# Side-chain swaps in a nanobody against a minor tail protein

The target was a minor tail protein: MAYQKSYRTVVPLEPGTDRDVALWLVRESFERKAEGDALVLVEFAHRDVDAADLPPKAEKQLGRPLTDFEFVEYTGVGRRAEAV

The starting binder was a nanobody, numbered here sequentially along its chain: AVQLQASGGGFVQPGGSLRLSCAASGFTVRYSIMGWFRQAPGKEREFVSAINFALGIPYYADSVKGRFTISRDNSKNTVYLQMNSLRAEDTATYYCARLLFFDLFADNYEDDVDVWGQGTQVTVSS

In silico complex, binder last:
Amino acid sequence: MAYQKSYRTVVPLEPGTDRDVALWLVRESFERKAEGDALVLVEFAHRDVDAADLPPKAEKQLGRPLTDFEFVEYTGVGRRAEAV
Amino acid sequence: AVQLQASGGGFVQPGGSLRLSCAASGFTVRYSIMGWFRQAPGKEREFVSAINFALGIPYYADSVKGRFTISRDNSKNTVYLQMNSLRAEDTATYYCARLLFFDLFADNYEDDVDVWGQGTQVTVSS
Repeated sequence: MAYQKSYRTVVPLEPGTDRDVALWLVRESFERKAEGDALVLVEFAHRDVDAADLPPKAEKQLGRPLTDFEFVEYTGVGRRAEAV
Repeated sequence: AVQLQASGGGFVQPGGSLRLSCAASGFTVRYSIMGWFRQAPGKEREFVSAINFALGIPYYADSVKGRFTISRDNSKNTVYLQMNSLRAEDTATYYCARLLFFDLFADNYEDDVDVWGQGTQVTVSS
């Protein structure tokens, strides 16, 4: 059983999206994913991502030009809760 | 309890249309990541469409893009899949799902599903 796992997602946002709402939603999703892995989320960070760094399928999956969006990468770390 | 109930499947001729419904209980679809998957006989279940309703940006598999539309009705807490220009290869059992997140880099979108609905059958034939 893993002592720690990393989580990562890249989310397309419309310009003008409330970044604090997006942050909260993704953090909650990572917390639930970590709980399902029997871990506790102990790190959570985000950064802007250039569209050029996205996988080729991204534009097809979105069905719109990538220039229509801002992309944010969210990362997290879940760790086993010590009997702390 | 969190539940999803898919309905609206049926028999349709090629070129026809159907709208699938997915009624949710135990949570609101308004801020959720929701999706549709399908499984044809003898094949693995495959991704059809997903949307993060908080962000409003839909995603579609290549095979359905331009023909299918994912949407919702918040007052009914229900997700829809509008399927137009149906083809024989769209014949499958369709499942709605809630996802923890939708990652553009993921190899398998099913790994992010935390709740599955019951299937509804769609059959496209002459």

All structures and outcomes below were computed from predicted models of the interface, and none was measured.

## Round 1: F105->G

The F105->G variant, altered in CDR3, had a higher predicted affinity than the starting design. Phenylalanine had rested against target R8, V10, L54 and P55, whereas glycine made a backbone hydrogen bond to target Q61. Binder D103 gained a salt bridge to target R8, and binder L104 reached target L54 and A58, suggesting that removing the ring let its neighbours settle. This variant became the reference, the design on which further swaps were made and judged.

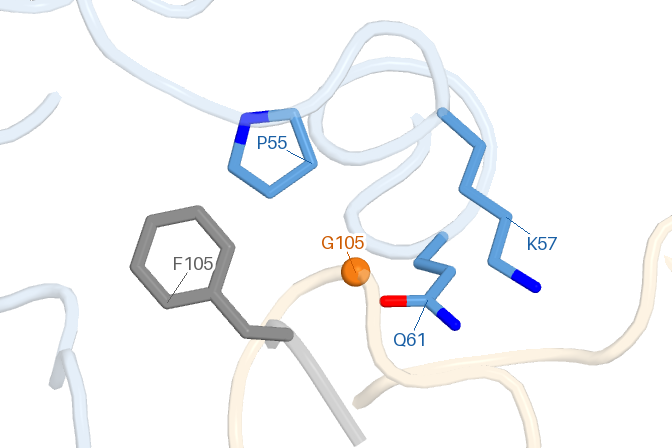
F105->G near target P55, K57 and Q61, with the old binder laid onto the new pose, the old side chain gray, the new residue orange and the target's residues blue. Throughout, dashed lines are the polar contacts of just the one model drawn; the text follows the consensus of the predictions, so the two can differ.

## Round 2: P58->T

With P58->T in CDR2, the binder's modelled hold tightened, and the swap was kept. Either residue only grazed target Q61 and L62. Elsewhere, binder A54, L55 and F102 gained contact with target L25, A22 and Q61, respectively, while binder I57 left target L13 and binder Y59 left target Q61. The benefit may have come from lifting proline's constraint on the backbone.

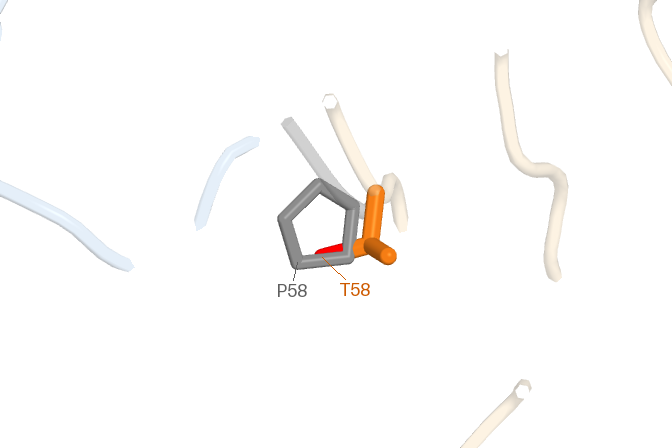
P58->T, with no target residue close enough to be drawn.

## Round 3: I57->M

The binder bearing I57->M in CDR2 was predicted to stick less well than the reference. Methionine preserved isoleucine's contacts with target P12 and F69 and added E14, but the salt bridge from binder D103 to target R8 disappeared. A flexible chain perhaps braced this patch less well than a branched one. I57 stayed.

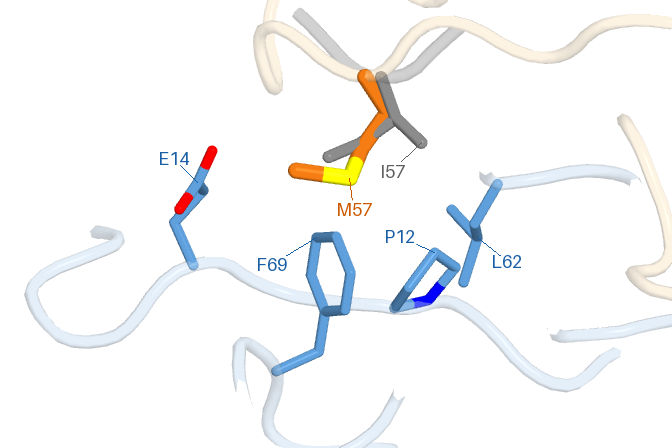
I57->M beside target P12, E14, L62 and F69.

## Round 4: L100->Y

L100->Y in CDR3 amounted to a gain for predicted binding and entered the reference. Like leucine, tyrosine lay against R32 and K33 on a target helix. Its backbone also recovered a hydrogen bond to target S29 seen in the starting design, and binder L104 gained contact with target V10. An aromatic face plausibly suited the long, positively charged side chains here.

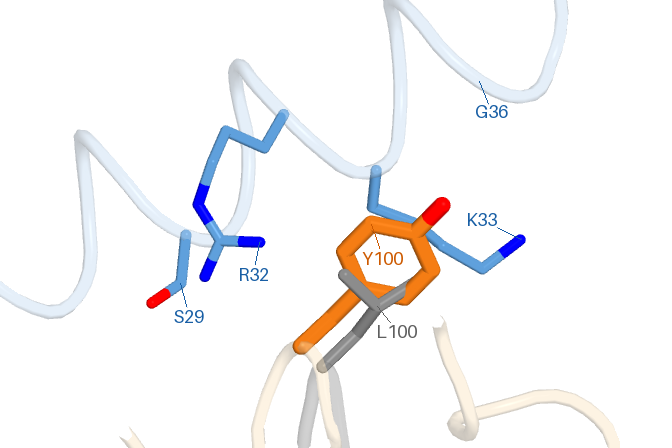
L100->Y beside target S29, R32, K33 and G36.

## Round 5: D103->Y

The computed affinity of the CDR3 variant D103->Y was lower than the reference's, so aspartate remained. It had formed a salt bridge with target R8 and hydrogen bonds with T9 and the backbone of V10. Tyrosine touched R8 and T9 and hydrogen-bonded to R8, but offered no charge, and binder L104 lost its grip on target V10. The small acid seemed better fitted to this strand.

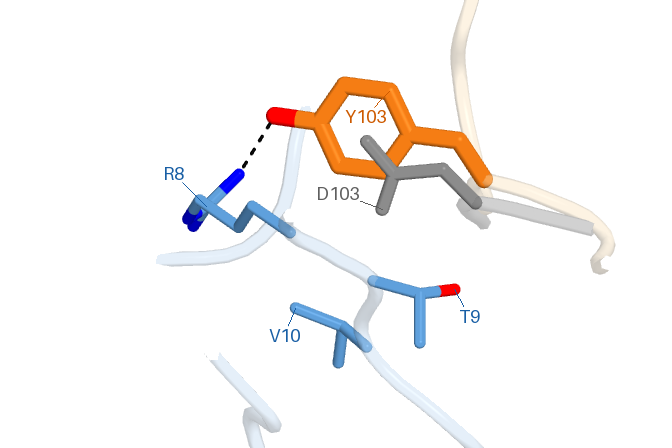
D103->Y beside target R8, T9 and V10.

## Round 6: Y59->W

With Y59->W in CDR2, the predicted hold loosened greatly, and the swap was dropped. Tryptophan still met target P12 and L62 and added Q61. However, backbone hydrogen bonds from binder D103 and L104 to target T9 and V10 vanished, as did binder F102's contact with Q61. The larger ring may have gained surface at the expense of CDR3's seating.

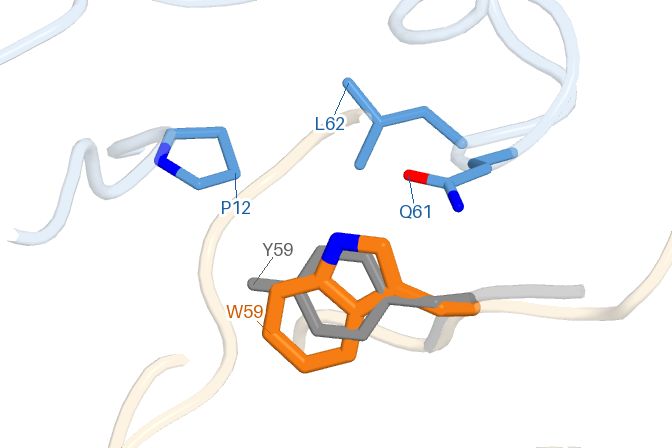
Y59->W beside target P12, Q61 and L62.

## Round 7: R98->Q

The binder bearing R98->Q in CDR3 was expected to stick about as well as the reference, which kept R98. Arginine had placed a positive charge near target R32, while neutral glutamine merely brushed it. The apparent repulsion probably cost little to begin with.

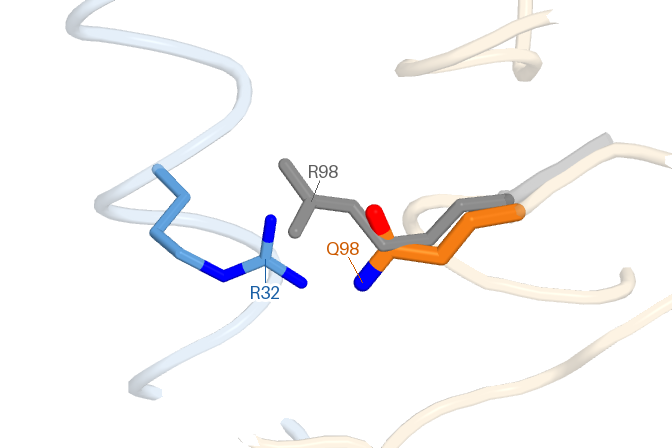
R98->Q beside target R32.

## Round 8: F102->I

F102->I in CDR3 made little difference to computed binding and was not carried forward. The backbone hydrogen bond to target T9 survived, while the ring's contact with target Q61 was lost. Binder L55 and L104 picked up target L13 and L54, respectively. An aromatic ring thus appeared dispensable when another hydrophobic group replaced it.

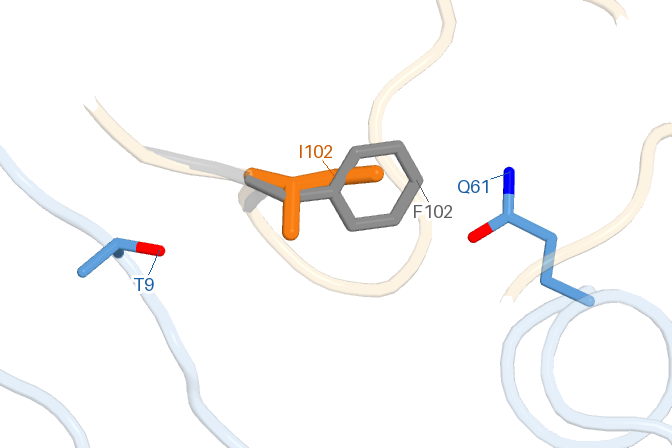
F102->I beside target T9 and Q61.

## Round 9: Y59->H

Predicted affinity was far lower for Y59->H than for the reference, which stood. Histidine exchanged tyrosine's packing against target P12 and L62 for a hydrogen bond to the backbone of Q61. Binder Y60 lost its own backbone bond to Q61. A salt bridge from binder D62 to target K60 appeared, but the new polar contacts seemed a poor substitute for covering the nonpolar patch.

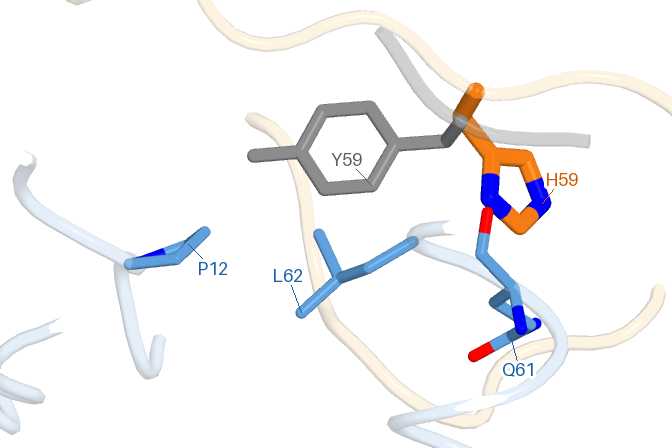
Y59->H beside target P12, Q61 and L62.

## Round 10: D111->E

With D111->E in CDR3, the modelled hold was essentially unchanged, and D111 stayed. Both acids only skimmed target K33, so the extra length bought no salt bridge. Binder I57 and L104 lost contact with target P12 and V10, respectively, at no evident cost.

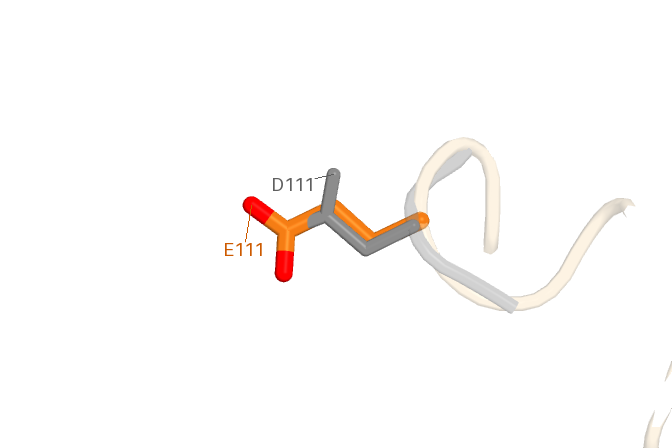
D111->E, with no target residue near enough to be drawn.

## Round 11: Y100->W

The binder bearing Y100->W stuck less well than the reference in the prediction and was set aside. Tryptophan retained tyrosine's contacts with target S29, R32 and K33, but binder F101 came away from target K33, and binder D103 from target T9. The bulkier ring probably disturbed the adjoining stretch of CDR3.

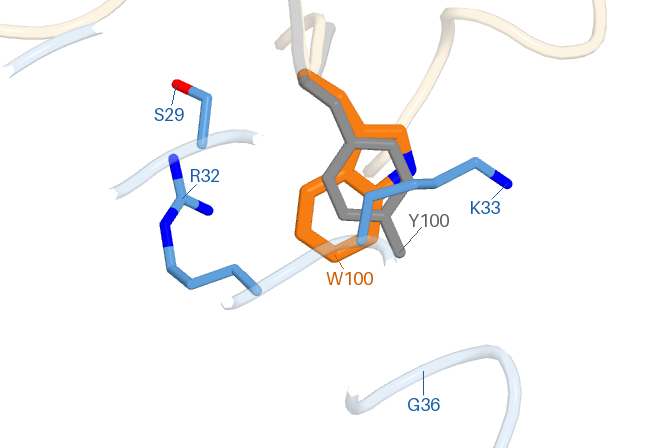
Y100->W beside target S29, R32, K33 and G36.

## Round 12: F101->G

F101->G in CDR3 counted as a loss for predicted binding, so phenylalanine was retained. Its ring had spanned target T9 on the strand and F30 and K33 on the helix, whereas glycine scarcely reached T9. Binder Y100 also shifted, gaining contact with target Y7 but losing R32 and the hydrogen bond to S29. The ring appeared both to fill space and to position its neighbour.

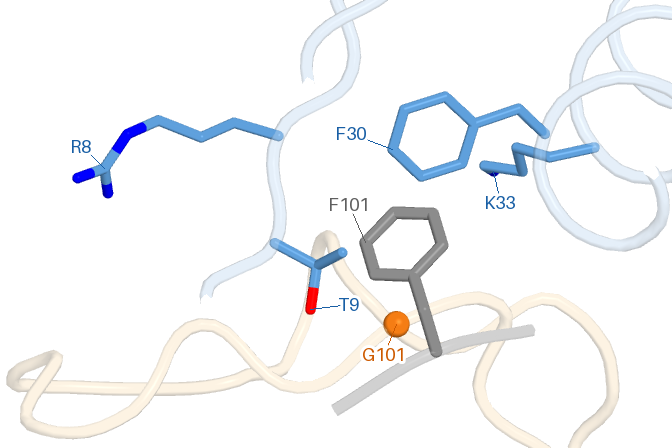
F101->G beside target R8, T9, F30 and K33.

## Round 13: F102->E

The F102->E variant had a far lower computed affinity than the reference and was discarded. Glutamate kept the backbone bond to target T9 and lost the packing against Q61, but so had the tolerated isoleucine. Charge was therefore the likelier problem, perhaps through the cost of shedding water. Binder D103 and A106 also lost backbone bonds to target T9 and K57, respectively, with A106 turning to Q61.

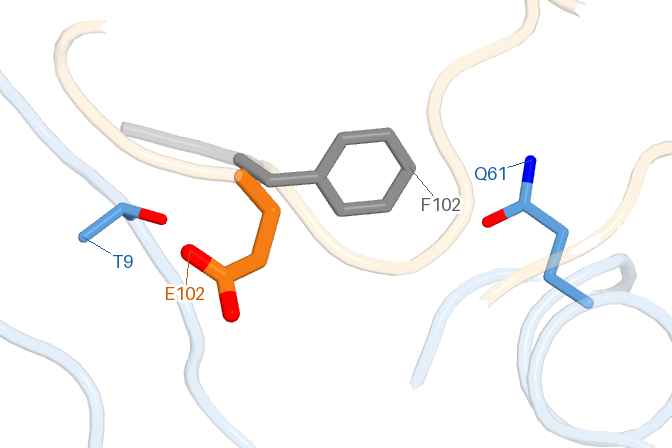
F102->E beside target T9 and Q61.

## Round 14: Y100->E

With Y100->E, the predicted hold loosened sharply, and tyrosine stayed. Although target R32 and K33 offered opposite charges, glutamate formed no salt bridge and gave up tyrosine's packing on them and its bond to S29. Binder D103 and L104 also lost backbone bonds to the target strand. Broad side-chain contact seemed to matter more here than complementary charge.

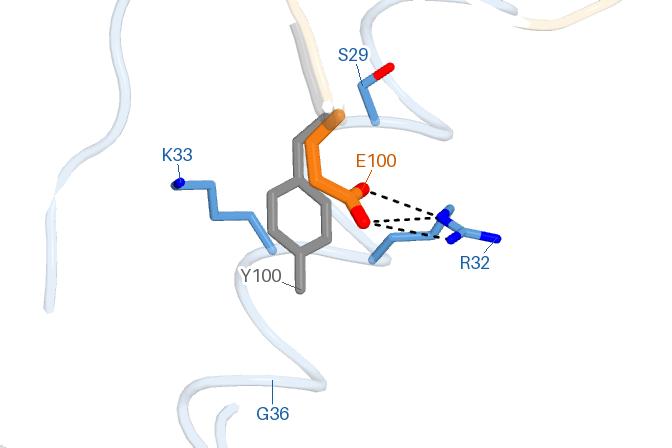
Y100->E beside target S29, R32, K33 and G36.

## Round 15: Y31->R

The binder bearing Y31->R in CDR1 was predicted to stick better than the reference and replaced it. Neither tyrosine nor arginine made steady contact with the target, so the contacts did not explain the gain.

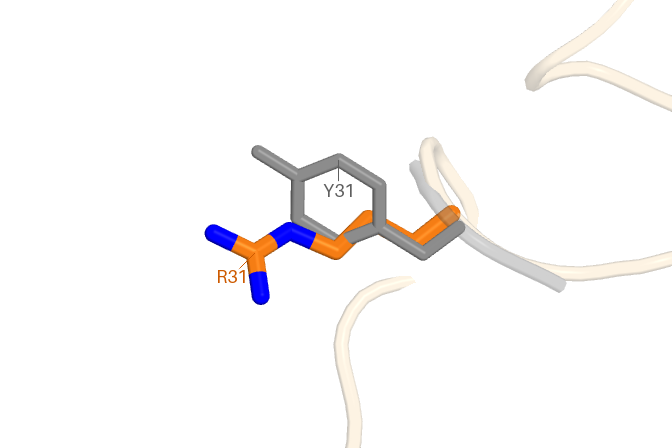
Y31->R, with no target residue within drawing range.

## Round 16: L55->T

L55->T in CDR2 was a setback for modelled binding and was not adopted. Leucine had leaned on target L13, while threonine made only glancing contact with L13 and T17. Binder R31 reached target L25, but binder D103 and L104 lost backbone bonds to target T9 and V10. Threonine was probably too short and polar for this patch.

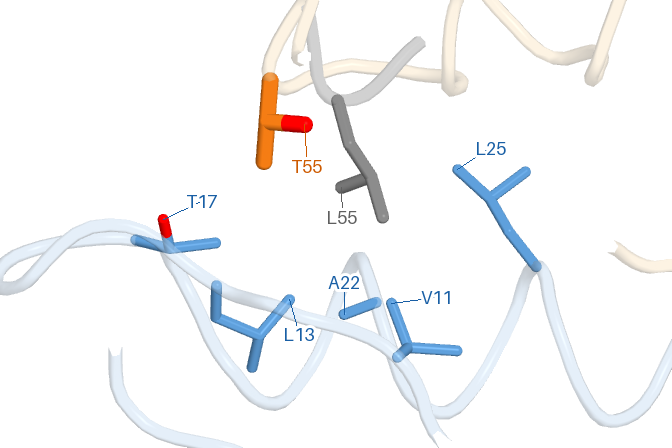
L55->T beside target V11, L13, T17, A22 and L25.

## Round 17: Y59->N

The expected affinity of Y59->N fell far below that of the reference, which kept tyrosine. Asparagine abandoned the packing on target P12 and L62, only brushing Q61 and L62. Binder F53 gained target L25 and V26, but CDR3 lost backbone bonds to target T9 and V10. With larger and smaller replacements faring so poorly, the site seemed closely matched to tyrosine's size and shape.

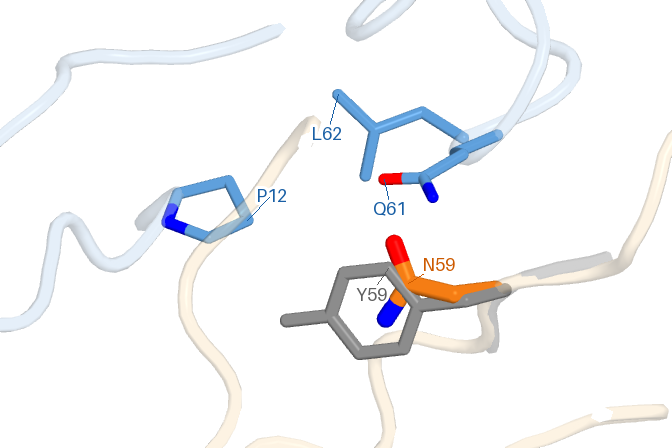
Y59->N beside target P12, Q61 and L62.

## Round 18: L104->S

L104->S in CDR3 was a large loss for predicted binding, and leucine remained. It had nestled among target V10, A58, L62 and F71 while pairing its backbone with that of V10. Serine kept neither the packing nor the pairing, and binder A106 lost its bond to target K57. Filling this hydrophobic pocket probably held the loop's backbone in place.

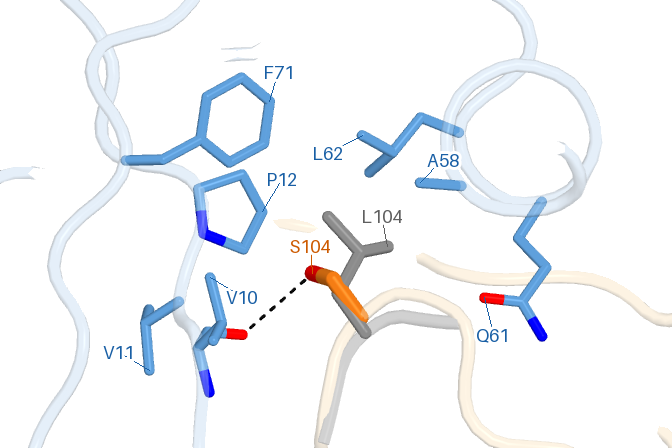
L104->S among target V10, V11, P12, A58, Q61, L62 and F71.

## Y31->R/P58->T/L100->Y/F105->G

The best design in the series carried Y31->R/P58->T/L100->Y/F105->G. It was predicted to bind far better than the start, with a confidently modelled interface.

Its sequence was: AVQLQASGGGFVQPGGSLRLSCAASGFTVRRSIMGWFRQAPGKEREFVSAINFALGITYYADSVKGRFTISRDNSKNTVYLQMNSLRAEDTATYYCARLYFFDLGADNYEDDVDVWGQGTQVTVSS

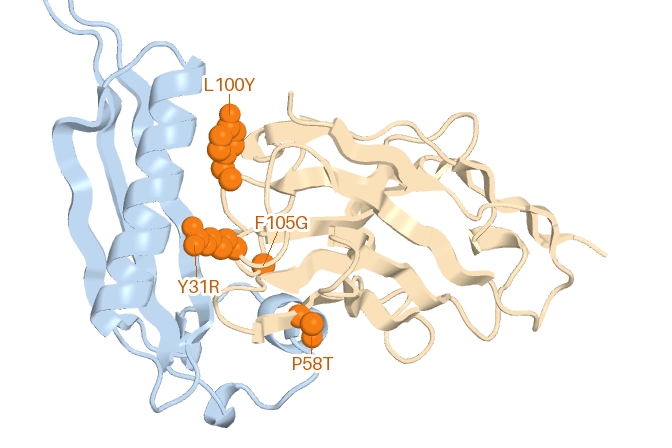
The whole final complex, with the target pale blue, the binder pale orange and the side chains differing from the start as orange spheres.

## What the predictions favored

CDR3 carried much of the interface, hydrogen-bonding along the target's R8 to V10 strand while covering the nearby helix. The predictions favored tyrosine at binder position 100 against target R32 and K33, phenylalanine at 101 between strand and helix, aspartate at 103 opposite target R8, and leucine at 104 in the hydrophobic pocket. Position 102 accepted phenylalanine or isoleucine, and 105 did better with glycine than with a ring.

In CDR2, they favored L55, I57 and especially Y59 over the nonpolar surface formed by target P12, L13, L62 and F69. Binder T58 and R31 helped with little or no direct contact, while the swaps at 98 and 111 were neutral.

They disfavored acids at binder positions 100 and 102, tryptophan at 59 and 100, removal of the ring at 101, and smaller polar residues at 55, 59 and 104. Many of these swaps also cost CDR3 backbone bonds to the target strand, so the preferred side chains appeared to be those that filled their own sites while leaving that pairing intact.